The target was a GNAT-family acetyltransferase domain protein from Myroides. The site was a largely loop-built surface where hydrophobic patches lay among acidic side chains, and the binder was a helical miniprotein of 90 residues. Plausible as they may be, all the structures and binding effects described here were computed, not measured.

Target sequence: MNHNIIYTVNTSLDINALNRFMEKVWKDHIWVDYNQVLSRSLSYVTAHCGNEIIGFINIAWDGNKHAFLLDTSVHPNFRNSGIGKELVIKAISECKANSIEWIHVDYEEKYEKFYRQCGFVQRTSASLLHLV

Starting binder: SRREILYRALEALKAVLERFGDESFEYHLPIRRYLLDRGNDWLADRLMRRGFQRLLRKSKGDPERFRAIEGVLRVFLGDEEAERMLRHFR

The two are predicted to dock like this:
Amino acid sequence: MNHNIIYTVNTSLDINALNRFMEKVWKDHIWVDYNQVLSRSLSYVTAHCGNEIIGFINIAWDGNKHAFLLDTSVHPNFRNSGIGKELVIKAISECKANSIEWIHVDYEEKYEKFYRQCGFVQRTSASLLHLV
Amino acid sequence: SRREILYRALEALKAVLERFGDESFEYHLPIRRYLLDRGNDWLADRLMRRGFQRLLRKSKGDPERFRAIEGVLRVFLGDEEAERMLRHFR
């Protein structure tokens, strides 16, 4: 359950703290200048427990109808708490609010079932969610 | 130009993936080409960088495949920047 977990859209972030969080989730994480990346995003969502970042999703876009879910990440100590699904649900809500028609997701094969359960079509040449 | 490099890298990457029978990335290449065709070079570039990191990670246990991906990465980034990325996956 999401005890004391706060989800925030487009919050001001300490970029070094975000990179350190990403290192906890992805062992081969290469540090990113998130200032440039997030300034171009449609939106991004963070999950916090207290002041600590425990979840993140970035929503890139083409400025029009196509959005791309990137960097869906959950702190290892908070796995199996529904945070990943909630991040995706909020990202879809942001896309709907911004008239996105197609959501693309970029993921490693081991996450196929997770995204399929969020409504993405796994058997096409593209992992898409078409928003009506 | 950078745009020309991105197109070359896309074509070379397609050839490599076809050689290794890797259909899991087929949809990524058309989307990146779509972005380039519409002048969104920055997003195409970023998605390509992320794609290479995933491909290198996937290829660690397959030296022939790793070398092929490395070759395209050097077309995409040039030798110095490619080597900086490659260090994380060797």

At the start, binder I31, L43 and L47 gathered around target F68, while arginines on the binder's third helix paired with target D28, D71, D106 and E108. Each candidate was made from the current lead, initially this design, and compared with it.

The first candidate was Y34Q+N40H. Binder Y34 had rested against target H66, and N40, in a loop, had grazed target W61 and D62. The pair was likely a large setback for predicted binding. No reliable bound arrangement emerged. Losing the aromatic ring beside H66 may have mattered, but so may the new histidine.

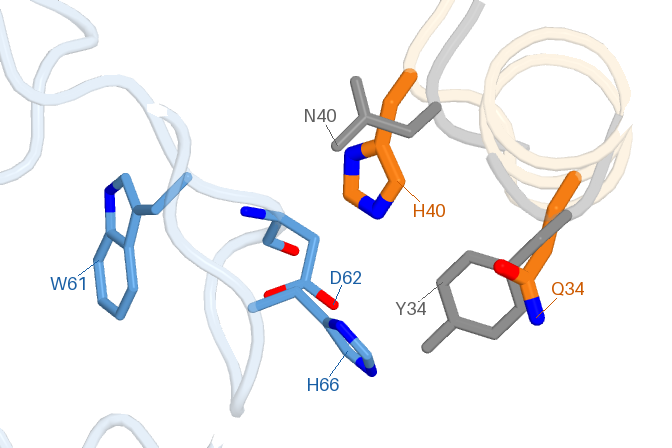
Y34Q and N40H near target W61, D62 and H66, with old side chains gray, new ones orange and target residues blue. Only one of the repeated predictions is pictured each time, with dashes for its possible hydrogen bonds; a bond that most other predictions lack is treated as absent in the text.

Next came L6R+K58E. Binder L6, in the first helix, had made no lasting contact with the target, and K58, in the third, had only brushed target E109. Set against the current lead, the variant's predicted affinity came out far behind. The binder could not be placed with confidence. An arginine at position 6 might have disturbed the binder's own fold, though the two swaps were not separated.

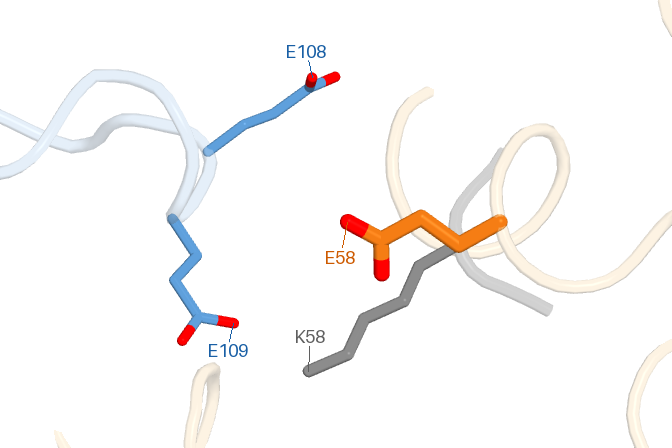
K58E beside target E108 and E109.

Y34W+F89N changed the binder tyrosine lying on target H66 and the fifth-helix phenylalanine lying on target D28. With the current lead as the baseline, the swaps kept modelled affinity about level. W34 still met H66, while N89 hardly reached D28. Binder H28 gained a hydrogen bond to target D106, and I31 and L43 each lost some packing, so small changes may have offset one another.

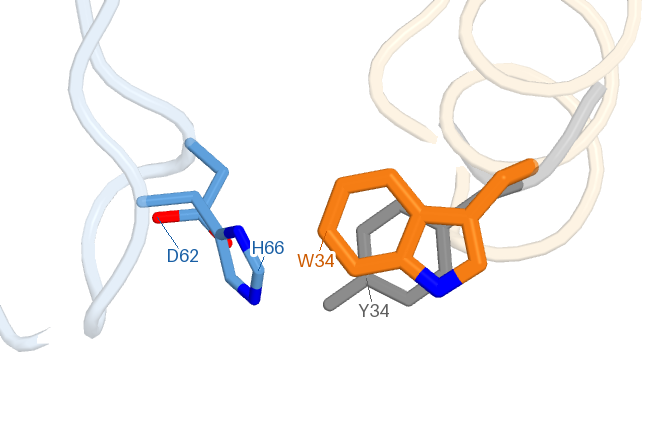
Y34W beside target D62 and H66.

In E26H+L47V, binder E26 had lacked a steady partner, whereas L47 had nestled against target F68 and L70. Per the model, the combination probably impaired recognition severely. It yielded no dependable complex. Valine is shorter than leucine and less comfortable in a helix, so a gap over this hydrophobic patch was a reasonable, if unproven, explanation.

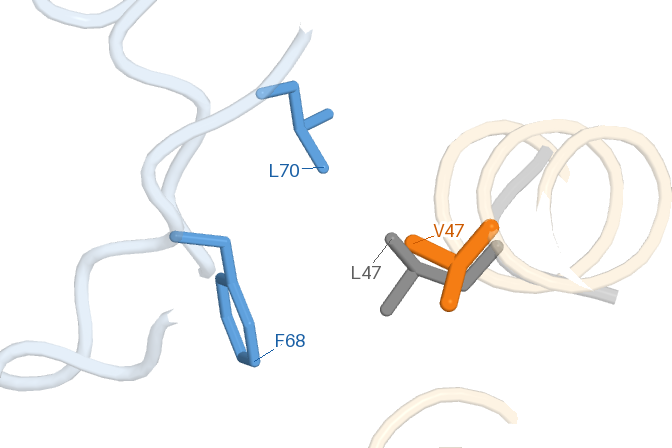
L47V beside target F68 and L70.

Y27P+L43F replaced binder Y27, which had touched target A126, and L43, which had fitted against target W61 and F68. Relative to the current lead, predicted binding deteriorated sharply. The model found no convincing way to seat the binder. Proline could have distorted the second helix by removing a backbone hydrogen bond, or phenylalanine could have crowded the target's rings.

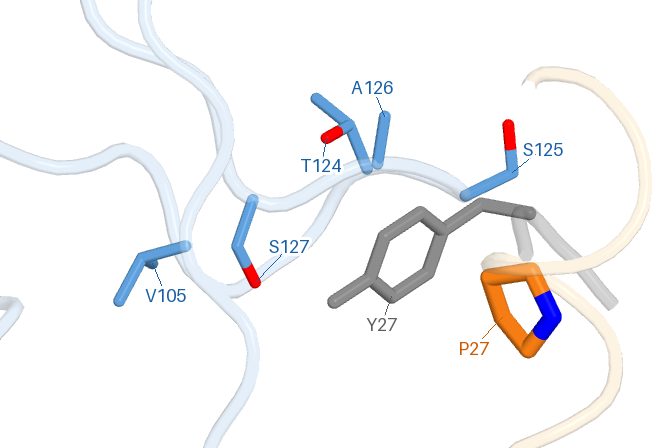
Y27P, laid onto the earlier design's pose, near target V105 and T124 through S127.

Y27W+Y34F exchanged the binder tyrosines on target A126 and H66 for other aromatics. In the prediction, this was likely a wash. W27 spread across target S125 and A126, F34 stayed on H66, and binder F89 picked up target I30. Retaining rings at both positions apparently preserved the packing without adding much.

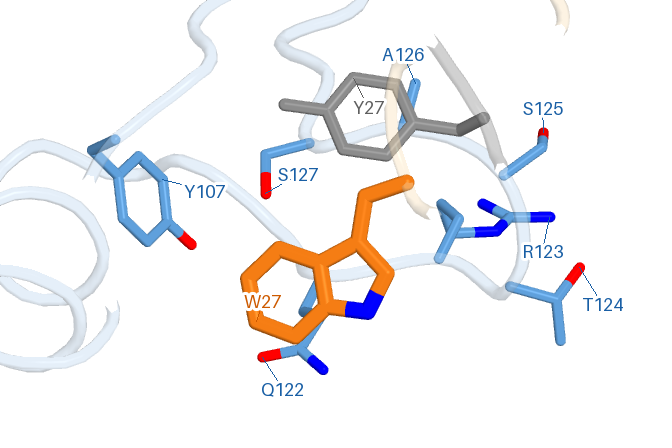
Y27W near target Y107 and the stretch from Q122 to S127.

K58E+H88F altered the binder lysine that skimmed target E109 and the fifth-helix histidine that leaned on target I30. The variant's computed affinity came out far ahead, and it became the current lead. E58 lay against target E108 and hydrogen-bonded to the backbone of E109, while F88 covered target K27 and D28. Binder Q53 also gained a hydrogen bond to the D28 backbone, and R57 reached target W26.

A glutamate among acids may seem odd, but a backbone NH can donate a hydrogen bond whatever its side chain's charge. The phenyl ring probably offered the target loop a broader nonpolar face. Neither swap could claim the gain alone, although K58E's presence here cast suspicion on L6R for the earlier collapse.

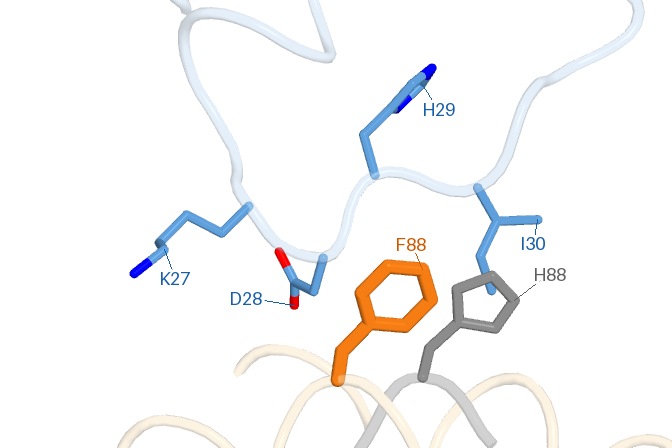
H88F beside target K27, D28, H29 and I30.

Y27M+E58K followed. In the current lead, binder Y27 had hydrogen-bonded to target H104 and touched R123, while E58 had held target E108 and E109. The swaps greatly lowered predicted affinity. M27 lay on target S125 and A126, K58 found no stable partner, and binder Q53, R57 and F88 each lost a contact with the target's W26–D28 stretch. Lysine cannot accept a backbone hydrogen bond as glutamate does, which may explain part of the loss.

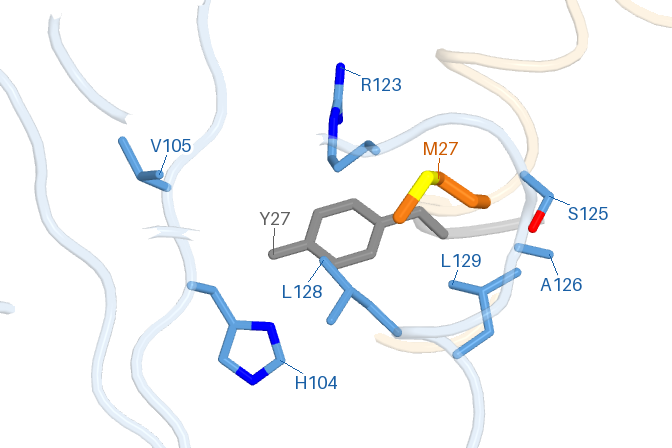
Y27M near target H104, R123, S125 and A126.

For E23R+Q53R, binder E23 had scarcely touched target T124, and Q53 had hydrogen-bonded to the backbone of target D28. According to the model, the pair probably impaired recognition. R23 remained marginal, and R53 kept the backbone bond while adding target I30. However, binder R32 lost its salt bridge to target D106, and R54 lost packing on D106 and Y107. The cost seemed to arise away from the swapped residues.

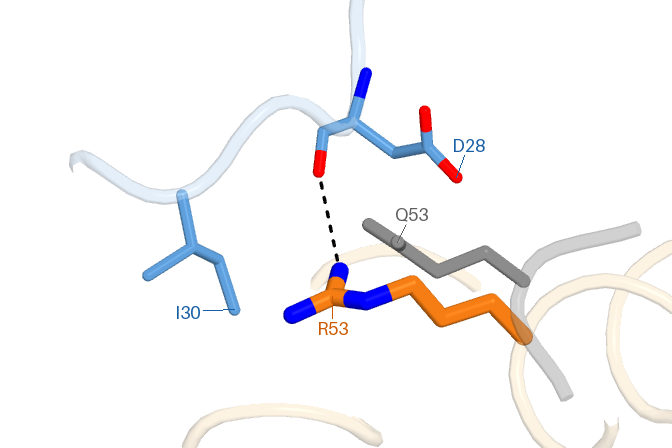
Q53R beside target D28 and I30.

E26R+F89Y involved binder E26, still without a steady contact, and F89, resting on target D28. Predicted binding improved, making this the current lead. Y89 kept the packing and added a hydrogen bond to D28, as a tyrosine hydroxyl is well suited to do. That was the visible explanation, but R26, despite having no regular partner, might have helped through general attraction to the acidic site.

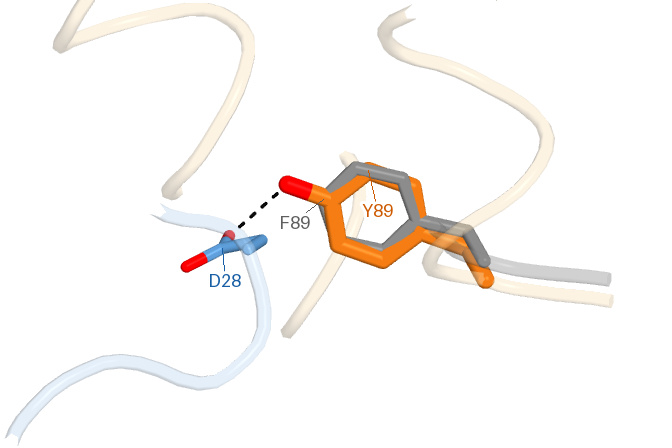
F89Y beside target D28.

D79P+F88R changed two residues in the binder's fifth helix: D79 had stayed clear of the target, and F88 had spanned target K27, D28 and I30. This was likely a major setback for modelled affinity. R88 hydrogen-bonded to the backbone of target D28 and H29 but gave up K27, and binder Y34 and Q53 lost hydrogen bonds. The new polar bonds perhaps could not replace the ring, though P79, also clear of the target, could have strained the helix.

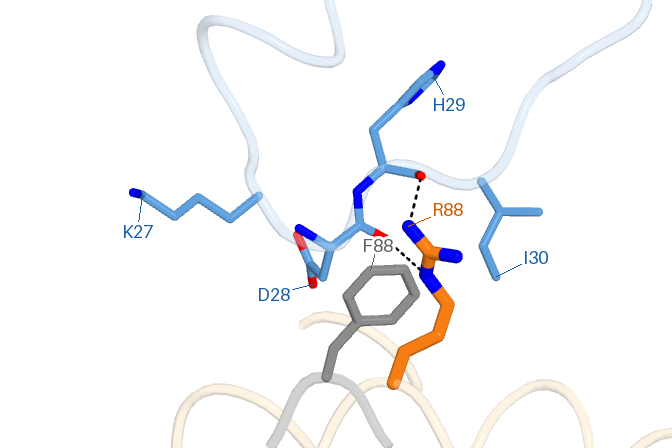
F88R beside target K27, D28, H29 and I30.

R50K+F88E replaced the binder arginine paired with target D71 and the same ring over target K27, D28 and I30. The variant's expected affinity came out behind the current lead's. K50 preserved the salt bridge, but E88 touched only D28, and binder Y34 and R46 each lost a contact. Reduced coverage of the loop, with an acid placed beside an acid, seemed the likelier cause.

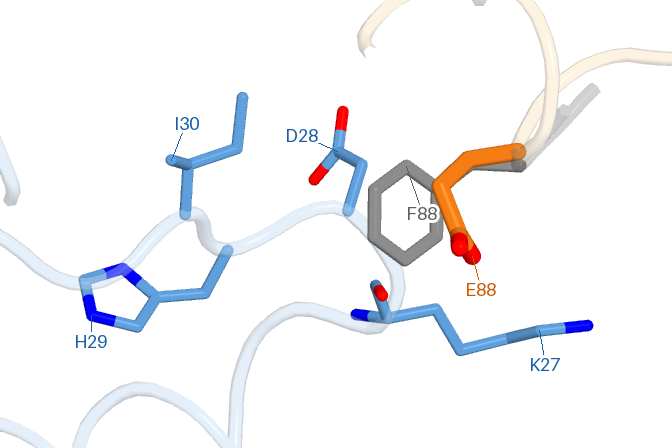
F88E beside target K27, D28, H29 and I30.

Q53R+F88H took away the binder glutamine bonded to the target D28 backbone and returned the neighboring loop-covering phenylalanine to histidine. Together they lowered computed affinity substantially. R53 lost the backbone bond and merely grazed target I30, while H88 touched I30 alone. Binder R54 again slipped in its packing on target D106 and Y107. Both swaps appeared to loosen the hold on the same loop.

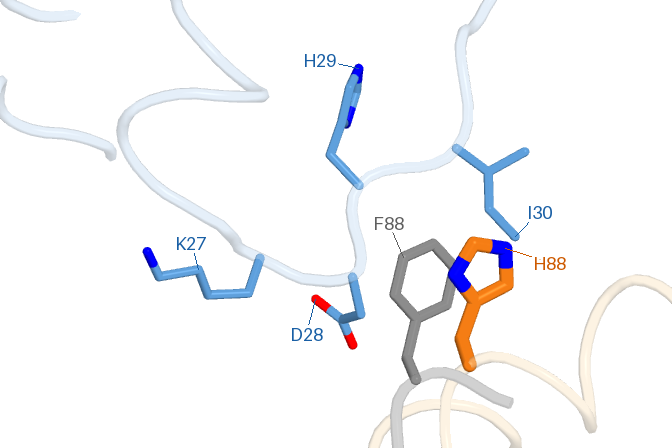
F88H beside target K27, D28, H29 and I30.

In I31V+R50Y, binder I31 had bridged target H66, F68 and H104, and R50 had formed a salt bridge with target D71. The model suggested that these swaps probably weakened recognition. V31 reached only F68. Y50 lay against target L70 and D71 and hydrogen-bonded to the latter, but without a charge. Either the shorter hydrophobic side chain or the missing ion pair could have been responsible.

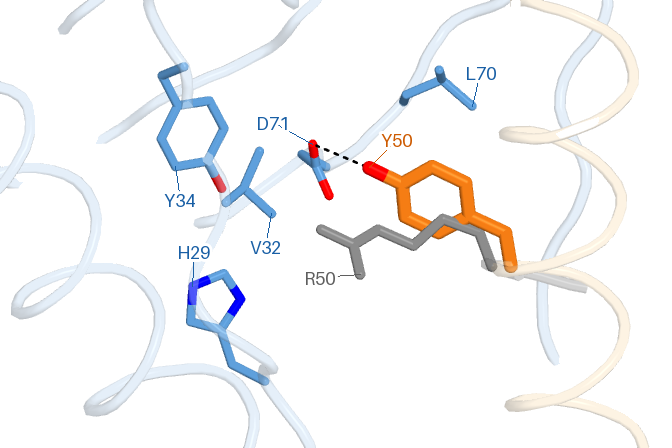
R50Y near target H29, V32, Y34, L70 and D71.

R32F+Y34W targeted two polar links from the second helix: binder R32 had paired with target D106, and Y34, in the current lead, had hydrogen-bonded to target D62. Predicted binding deteriorated. F32 made no lasting contact, and W34 sat on target H66 without the D62 bond. Since an earlier candidate had tolerated Y34W, the lost salt bridge was the stronger suspect, though that earlier lead had lacked the D62 bond.

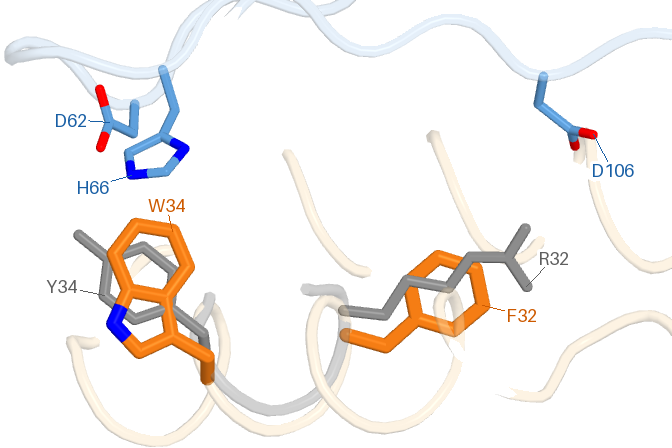
R32F and Y34W near target D62, H66 and D106.

Y27Q+R57N changed binder Y27, by then only brushing target S127, and R57, which had lain against target W26 and formed salt bridges with D28 and E108. The pair was likely a large setback in predicted affinity. Q27 skimmed target R123 through S125, and N57 made just a hydrogen bond to E108. Short, neutral asparagine probably could not tie the two acidic loops together as arginine had.

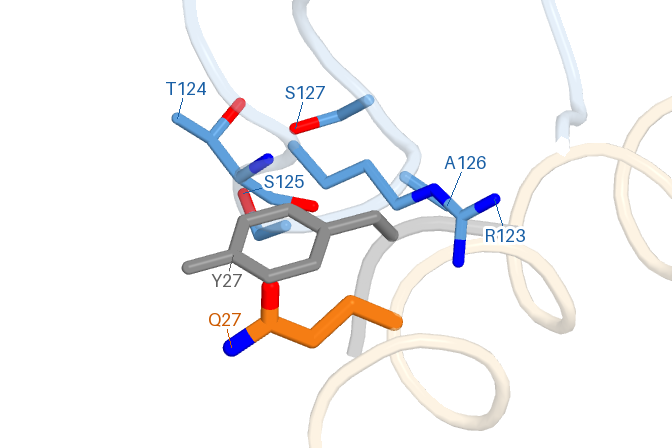
Y27Q near the target stretch from R123 to S127.

The best design overall carried E26R+K58E+H88F+F89Y. It had a confidently modelled interface and was predicted to bind far better than the starting design.

Final binder: SRREILYRALEALKAVLERFGDESFRYHLPIRRYLLDRGNDWLADRLMRRGFQRLLRESKGDPERFRAIEGVLRVFLGDEEAERMLRFYR

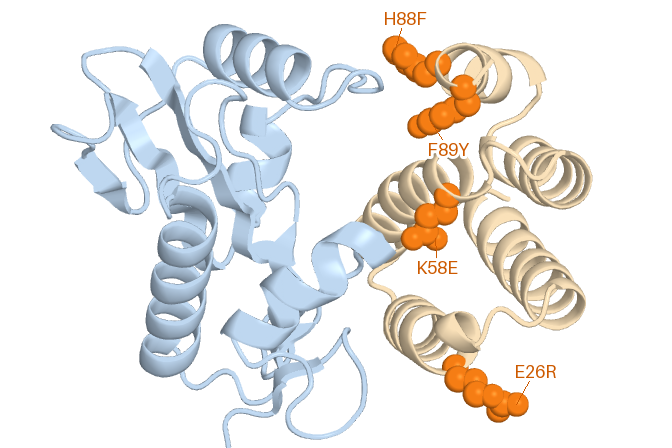
The whole final complex, with the target pale blue, the binder pale orange and the side chains that differ from the start as orange spheres.

Because swaps came in pairs, the preference at any single position remained an inference. The predictions favored a hydrophobic center of binder I31, L43 and L47 around target F68, with W42 against target V37 and R40. Around it they favored positive side chains facing the target's acids: R32 and R54 at D106, R46 and R50 at D71, and the long R57 between D28 and E108. At the edges, they favored binder E58 for the backbone of target E109, and Q53, F88 and Y89 for the loop around target D28, combining aromatic cover with hydrogen bonds. Binder positions 27 and 34 tolerated some exchange among aromatics.

The predictions disfavored candidates that shortened or enlarged the central hydrophobic residues, neutralized the salt-bridging arginines, put arginine at 53, replaced F88 with a polar or charged residue, or introduced proline into a helix.